Q: A phenylalanine sits among leucines and arginines on the strands of YigI, a medium/long-chain acyl-CoA thioesterase from Pseudomonadota. That protein is the target, and the binder is a 64-residue minibinder.

Target: MTSSPALDLQKLVALNATAGLNRLAGFEVVAAGDGNAELRMQWNDDFTQYAGYLHAGMIAALLDTACGFAAATLVGGVMASHFSMNCLKPAVGRIFVAKGTTLRAGRKQIFARAELFAESEAGERSLVATGETLMVPTGA

Starting binder: SYREYLRAFFKLLSDEELRIFVRAHRSAESIKDFIKDLLEENGYEVDDDDFDFDEDDFKAELRR

Co-folded model of the target and the binder:
């Protein structure tokens, strides 16, 4: 039994545009394929927590989206059954880059991970968080 | 045969995947279902009557 058709970059860009949070936050899908996905978000003062760092909820949204899009390049539609993350450093930067990687794409269970980088104005990237997902195919 | 199912399951997953799975589990029933699905996907024939999941046995095998 196969899942929904795998999504290429153009289909993921279209899918991303249908999600209200992704539109509000300005998530941009910049690369996708072969179980990998990369998205970016610009710094936005409206997403800060009270100490001025990117809110952990937005960190989670970036990591979860990167995992789901990575899986979608192999199996199509998925839904998270579990997500966890580690916040490693205060998230401050001009751009945030989330890179998702599929670890295993089984018929009934998909494993993925993602890394979130904060990019300085000088272009240097620092790993600020990681996330991990266990997902199920939606069966289209 | 139950312990053979567990040993096969632990060989099918990488250490990273296993850590993710352990963090994700909610109940003995959901762990049992996952193990059965993975084993069957990989060619094992799993009989529900012969697969009596025991969380303590699972944790002991995980530590090996």
């Amino acid at each position: 039994m196969t899942s929904s058709p795998a999504l290429d970059l153009q289909k993921l860009v279209a899918l991303n545009a249908t999600a209200g949070l992704n539109r509000l936050a300005g998530f941009e899908v910049v690369a996708a394929g072969d179980g990998n996905a990369e998205l970016r978000m610009q710094w936005n003062d409206d997403f800060t927590q009270y100490a001025g760092y990117l809110h952990a909820g937005m960190i989670a949204a970036l990591l979860d989206t990167a995992c789901g899009f990575a899986a979608a390049t192999l199996v199509g539609g998925v839904m998270a059954s579990h997500f966890s993350m580690n916040c490693l450093k205060p998230a401050v930067g001009r751009i945030f880059v989330a890179k998702g990687t599929t670890l295993r794409a089984g018929r009934k269970q998909i494993f993925a991970r993602a890394e979130l980088f904060a990019e300085s104005e000088a272009g240097e990237r620092s790993l600020v968080a990681t996330g991990e997902t266990l997902m199920v195919p939606t069966g289209a | 045969s139950y312990r053979e199912y567990l040993r096969a399951f632990f060989k099918l997953l990488s250490d990273e995947e296993l850590r993710i799975f352990v963090r994700a589990h909610r109940s003995a029933e959901s762990i049992k279902d996952f193990i059965k699905d993975l084993l069957e996907e990989n060619g094992y024939e799993v009989d529900d009557d012969d697969f009596d999941f025991d969380e303590d046995d699972f944790k002991a095998e995980l530590r090996r």

What kind of evidence is there?

A: Every structure and outcome here is a computed expectation, and real binding may differ. Mutations are always in the binder, and residues numbered above 64 belong to the target. The baseline is the best design so far. At first that is the starting binder, which has no reliable placement on the target and so no contacts to describe.

Q: Would E41D, in helix 3, bind better or worse than the baseline?

A: Neither; the prediction is about the same. Asp41 forms a salt bridge with Arg107 and a hydrogen bond to its backbone, but this brings no clear advantage, so the baseline stays.

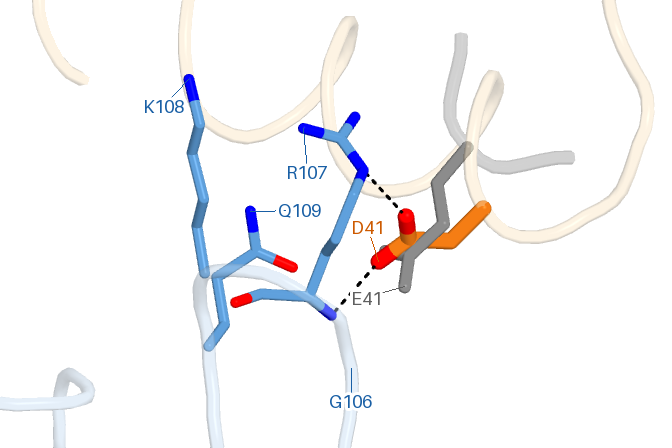
E41D near target residues Gly106 to Gln109, with the old side chain gray, the new one orange and the target blue. These views use one predicted model apiece and draw its polar contacts as dashes; the description keeps to bonds found in a majority of the models.

Q: Does E17I/D37N/E41D, spanning helices 2 and 3, gain or lose affinity?

A: It is predicted to lose affinity. Its placement is uncertain, and no single mutation can be blamed.

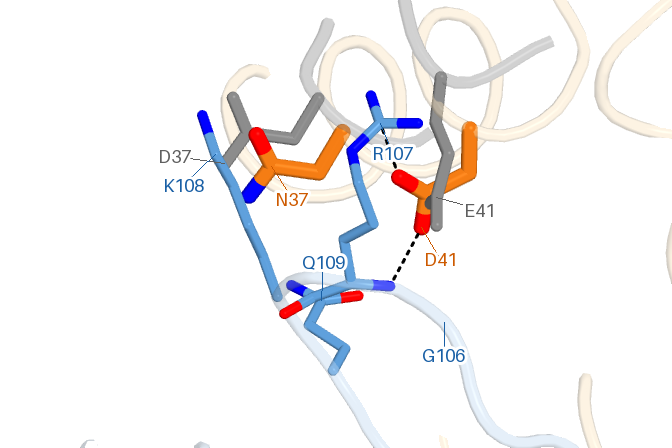
D37N and E41D near target residues Gly106 to Gln109.

Q: Is E16R/E17G/D37G, in the same helices, likely to be harmful?

A: Yes, it is predicted to be harmful, again with no dependable pose. Glycines may loosen both helices, but the mutations cannot be separated.

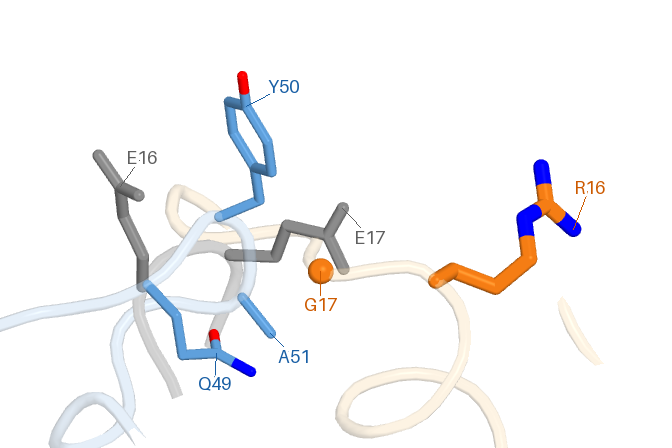
E16R and E17G near the target's Gln49, Tyr50 and Ala51, with the old binder laid onto the new pose.

Q: Would E17I/S30E/L38V, one change in helix 2 and two in helix 3, mature affinity?

A: Yes, modelled affinity improves, and this becomes the baseline. Ile17 nestles against Leu103, Arg104 and Phe111, a plausible home for a hydrophobic side chain. Val38 only grazes Arg104, and Glu30 makes no lasting contact. So far the credit belongs to all three together.

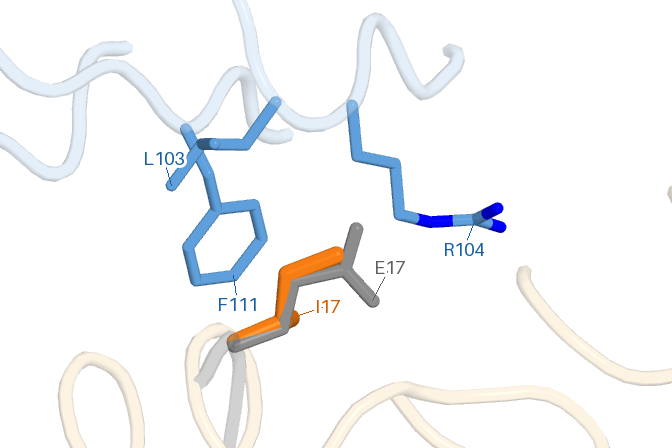
E17I beside the target's Leu103, Arg104 and Phe111.

Q: I17E restores glutamate where Ile17 meets those three residues. Is it a gain-of-affinity substitution?

A: No, it reduces predicted affinity, and the pose becomes uncertain. This isolates Ile17 as important, probably because the nonpolar surfaces of Leu103 and Phe111 suit a hydrocarbon better than a charge.

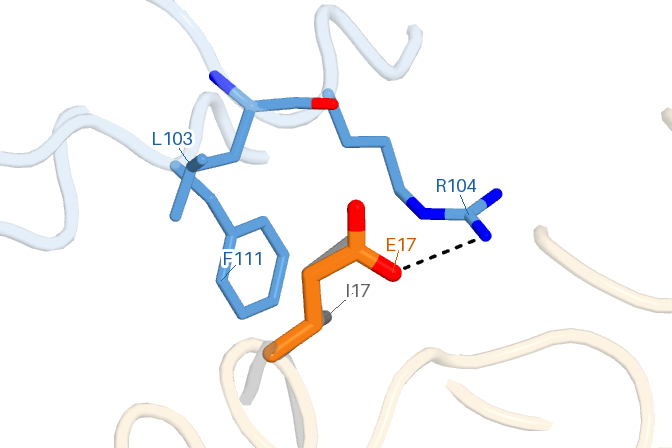
I17E beside the target's Leu103, Arg104 and Phe111.

Q: Besides Ile17's contacts, Ile20 touches Phe111 and Glu132, and Asp37 forms a salt bridge with Lys108. Would I17E/I20R/D37Y bind better or worse?

A: Worse, by prediction, and in a different pose. Glu17 pairs with Arg104, and Arg20 hydrogen-bonds to the backbone of Thr102. Tyr37 bonds to the backbone of Arg104, Gly106 and Gln109 and reaches Phe111 and Leu134. These contacts apparently cannot replace the old arrangement, with its two isoleucines on Phe111.

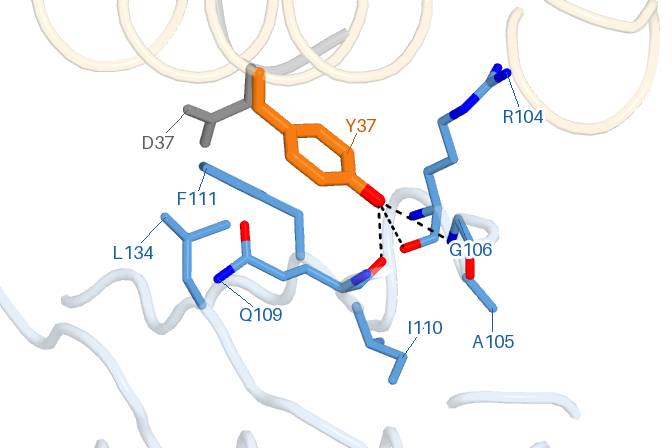
D37Y near the target's Arg104, Gly106, Gln109, Phe111 and Leu134, with the old binder laid onto the new pose.

Q: In this baseline, Glu41 forms a salt bridge with Arg104, rests against Arg107 and bonds to its backbone. Does E41D gain or lose affinity here?

A: It gains predicted affinity and is kept. Asp41 forms salt bridges with both Arg104 and Arg107. Elsewhere, Asp33 pairs with Lys108 as Asp37 stops leaning on it, and Arg26 reaches Leu134. The shorter acid seems to fit between the arginines. It gave no clear gain in the starting binder, so its value probably depends on the rest being well seated.

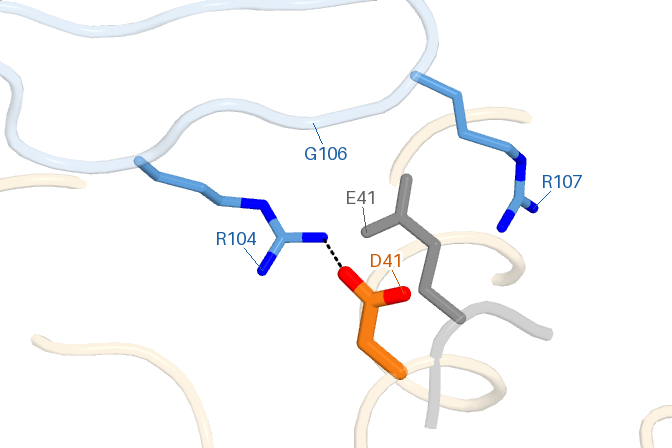
E41D beside the target's Arg104, Gly106 and Arg107.

Q: Arg26, in the loop after helix 2, hydrogen-bonds to Ser81 and touches Leu134. Is R26L likely to be harmful?

A: Yes, the model expects weaker binding. Leu26 still touches Leu134 but cannot bond to Ser81, which suggests that arginine's polar tip matters as well as its hydrocarbon stem.

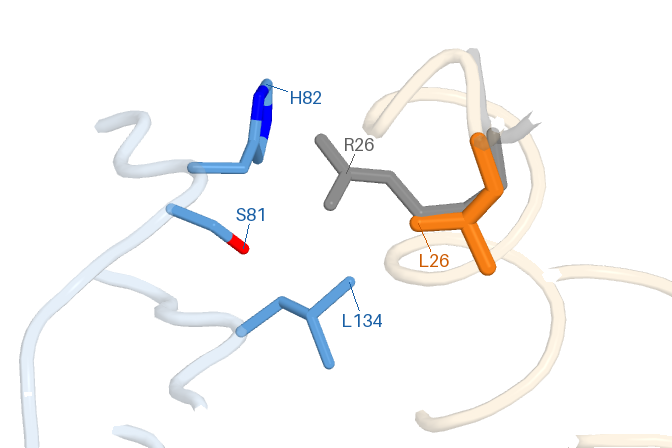
R26L beside the target's Ser81, His82 and Leu134.

Q: Phe34, in helix 3, lies against Arg104, Gln109 and Phe111. Would F34L mature affinity?

A: Yes, computed affinity rises, making this the baseline. Leu34 keeps Gln109 and Phe111 but leaves Arg104, while Glu30 gains a backbone hydrogen bond with Gln109. The smaller side chain may let the helix settle closer.

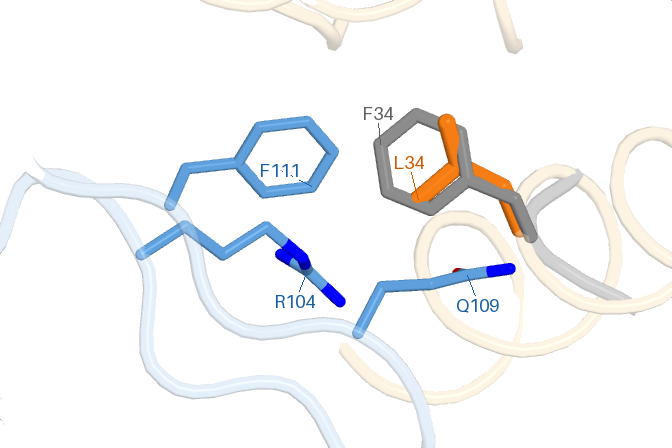
F34L beside the target's Arg104, Gln109 and Phe111.

Q: With Leu34 touching Gln109 and Phe111, is L34I a gain-of-affinity substitution?

A: No, predicted affinity falls sharply, and the binder loses its defined placement. Isoleucine matches leucine in size but branches next to the backbone, which may spoil the fit or strain the helix. Both phenylalanine and leucine branch farther out.

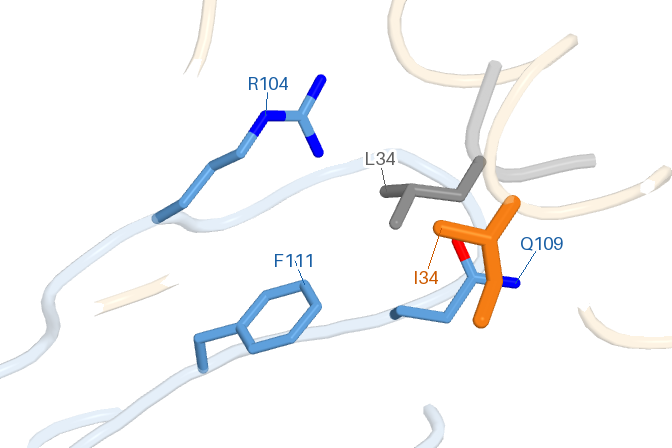
L34I beside the target's Arg104, Gln109 and Phe111.

Q: The binder's Ser1 and Phe51 lie in loops, without lasting target contact. Would S1G/F51L bind better or worse?

A: Better, according to the model, and both mutations carry forward. Neither new residue engages the target, so contacts do not explain the gain, and neither can be credited alone.

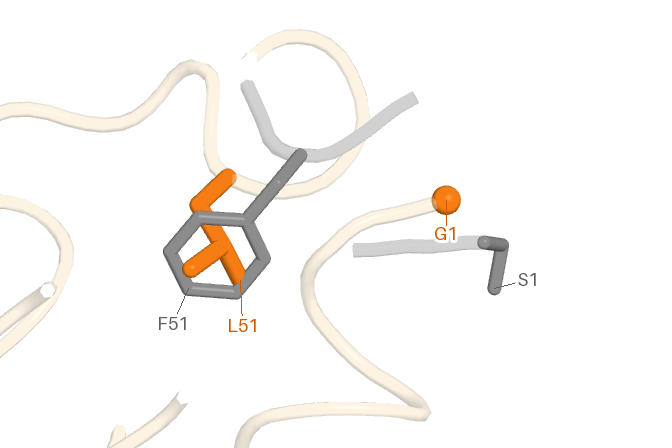
S1G and F51L, with no target residue close enough to draw.

Q: The binder's Tyr2, in helix 1, also has no regular target partner. Does Y2P gain or lose affinity?

A: It loses predicted affinity. Pro2 finds no partner either, so any explanation is indirect, perhaps a disturbance of the binder's own fold.

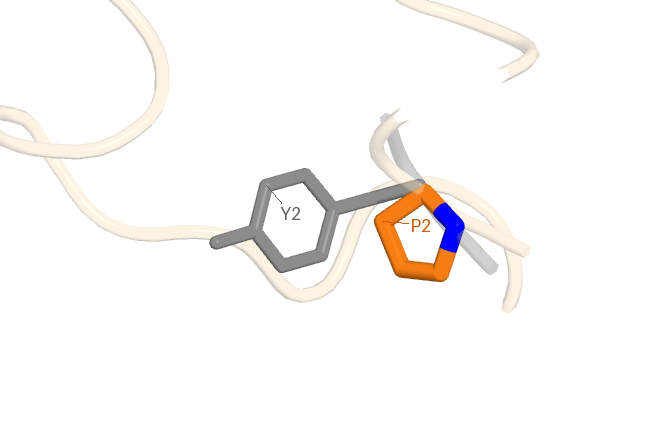
Y2P, with no target residue close enough to draw.

Q: Asp37 now forms salt bridges with Arg104 and Arg107, touches Gly106 and bonds to the backbone of Arg107. Is D37N likely to be harmful?

A: Yes, it is predicted to be very harmful, leaving no reliable pose. Asparagine has nearly the same shape but no charge, so attraction to the arginines is probably what counts.

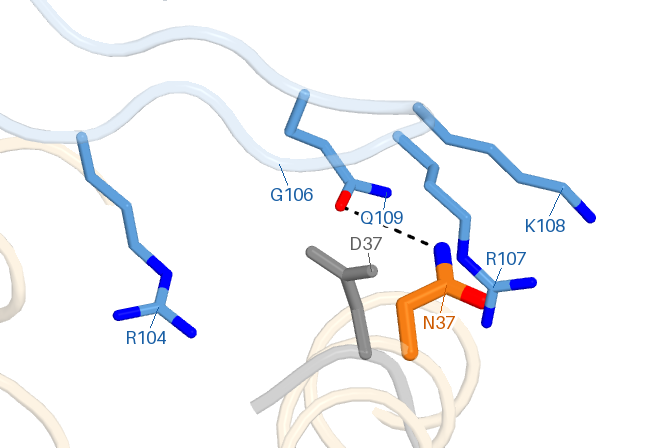
D37N beside the target's Arg104 and Gly106 to Gln109.

Q: Arg23, in helix 2, hydrogen-bonds to Ser84 and forms a salt bridge with Glu132. Would R23H mature affinity?

A: No, predicted affinity stays about flat, and Arg23 remains. His23 loses both bonds and merely brushes His82. The binder's Glu16 also no longer sits close to the like-charged Glu132, which may offset the loss.

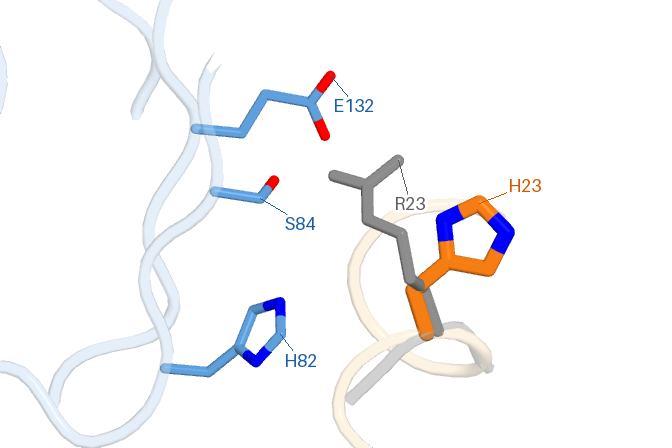
R23H beside the target's His82, Ser84 and Glu132.

Q: Leu12, in helix 1, makes no persistent target contact. Is L12I a gain-of-affinity substitution?

A: No, modelled affinity is essentially unchanged, and the baseline stands. Ile12 does not engage the target either, which may be why the swap that proved costly at position 34 is tolerated here.

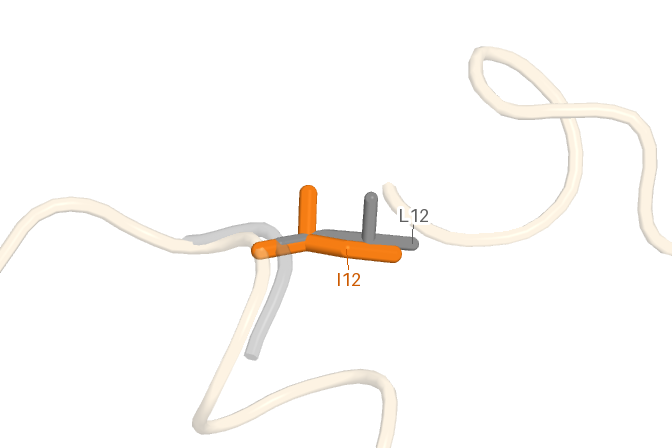
L12I, with no target residue close enough to draw.

Q: Asp37 holds the two arginines, while the binder's Asn42 in helix 3 and Ala60 in helix 4 have no steady partners. Would D37N/N42D/A60R bind better or worse?

A: Far worse, in the prediction. Asn37 touches only Lys108, and Asp42 and Arg60 make no lasting contact. Leu13 reaches Arg104, but the links from Glu30 to Gln109 and from Asp33 to Lys108 disappear. D37N alone causes a large loss, so it probably drives this one, and a new acid at position 42 does not rescue it.

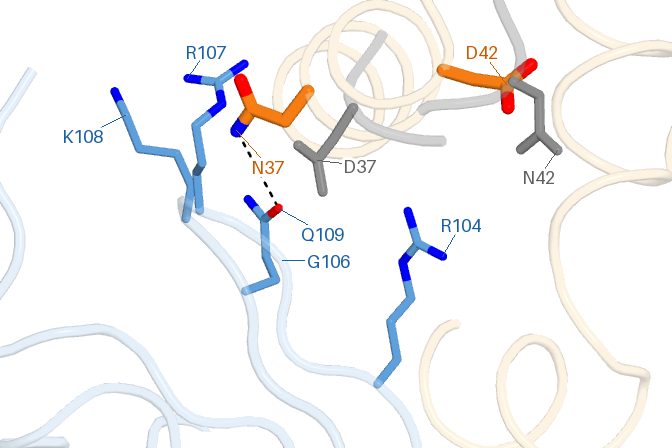
D37N and N42D near the target's Arg104 and Gly106 to Gln109.

Q: Which design is best overall?

A: The mutant carrying S1G/E17I/S30E/F34L/L38V/E41D/F51L. It is predicted to bind far better than the starting binder, with a confidently modelled interface.

Final binder: GYREYLRAFFKLLSDEILRIFVRAHRSAEEIKDLIKDVLEDNGYEVDDDDLDFDEDDFKAELRR

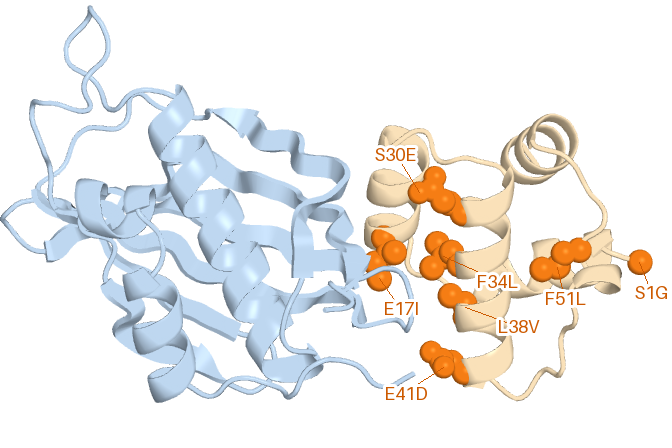
The final complex, with the target pale blue, the binder pale orange and side chains that differ from the start as orange spheres.

Q: What does this target want from a binder?

A: The predictions favor a hydrophobic core around Phe111, with acids alongside it. The binder's Ile17, Ile20, Phe21 and Leu34 cover Phe111, though only positions 17 and 34 are probed singly. Position 17 favors isoleucine over glutamate. Position 34 favors leucine over phenylalanine, and strongly over isoleucine.

Helix 3 should present negative charges to the target's basic patch. Asp37 and Asp41 each pair with Arg104 and Arg107, supported by Glu40 at Arg107 and Asp33 at Lys108. Position 37 appears to need its charge, and position 41 prefers the shorter acid once the binder is seated. Position 26 favors arginine, which can both bond to Ser81 and lie against Leu134, whereas positions 12 and 23 tolerate the swaps tried.

The predictions argue against an acid at 17, leucine at 26, isoleucine at 34 and a neutral residue at 37. They also disfavor proline at 2, a reminder that residues outside the interface can still matter.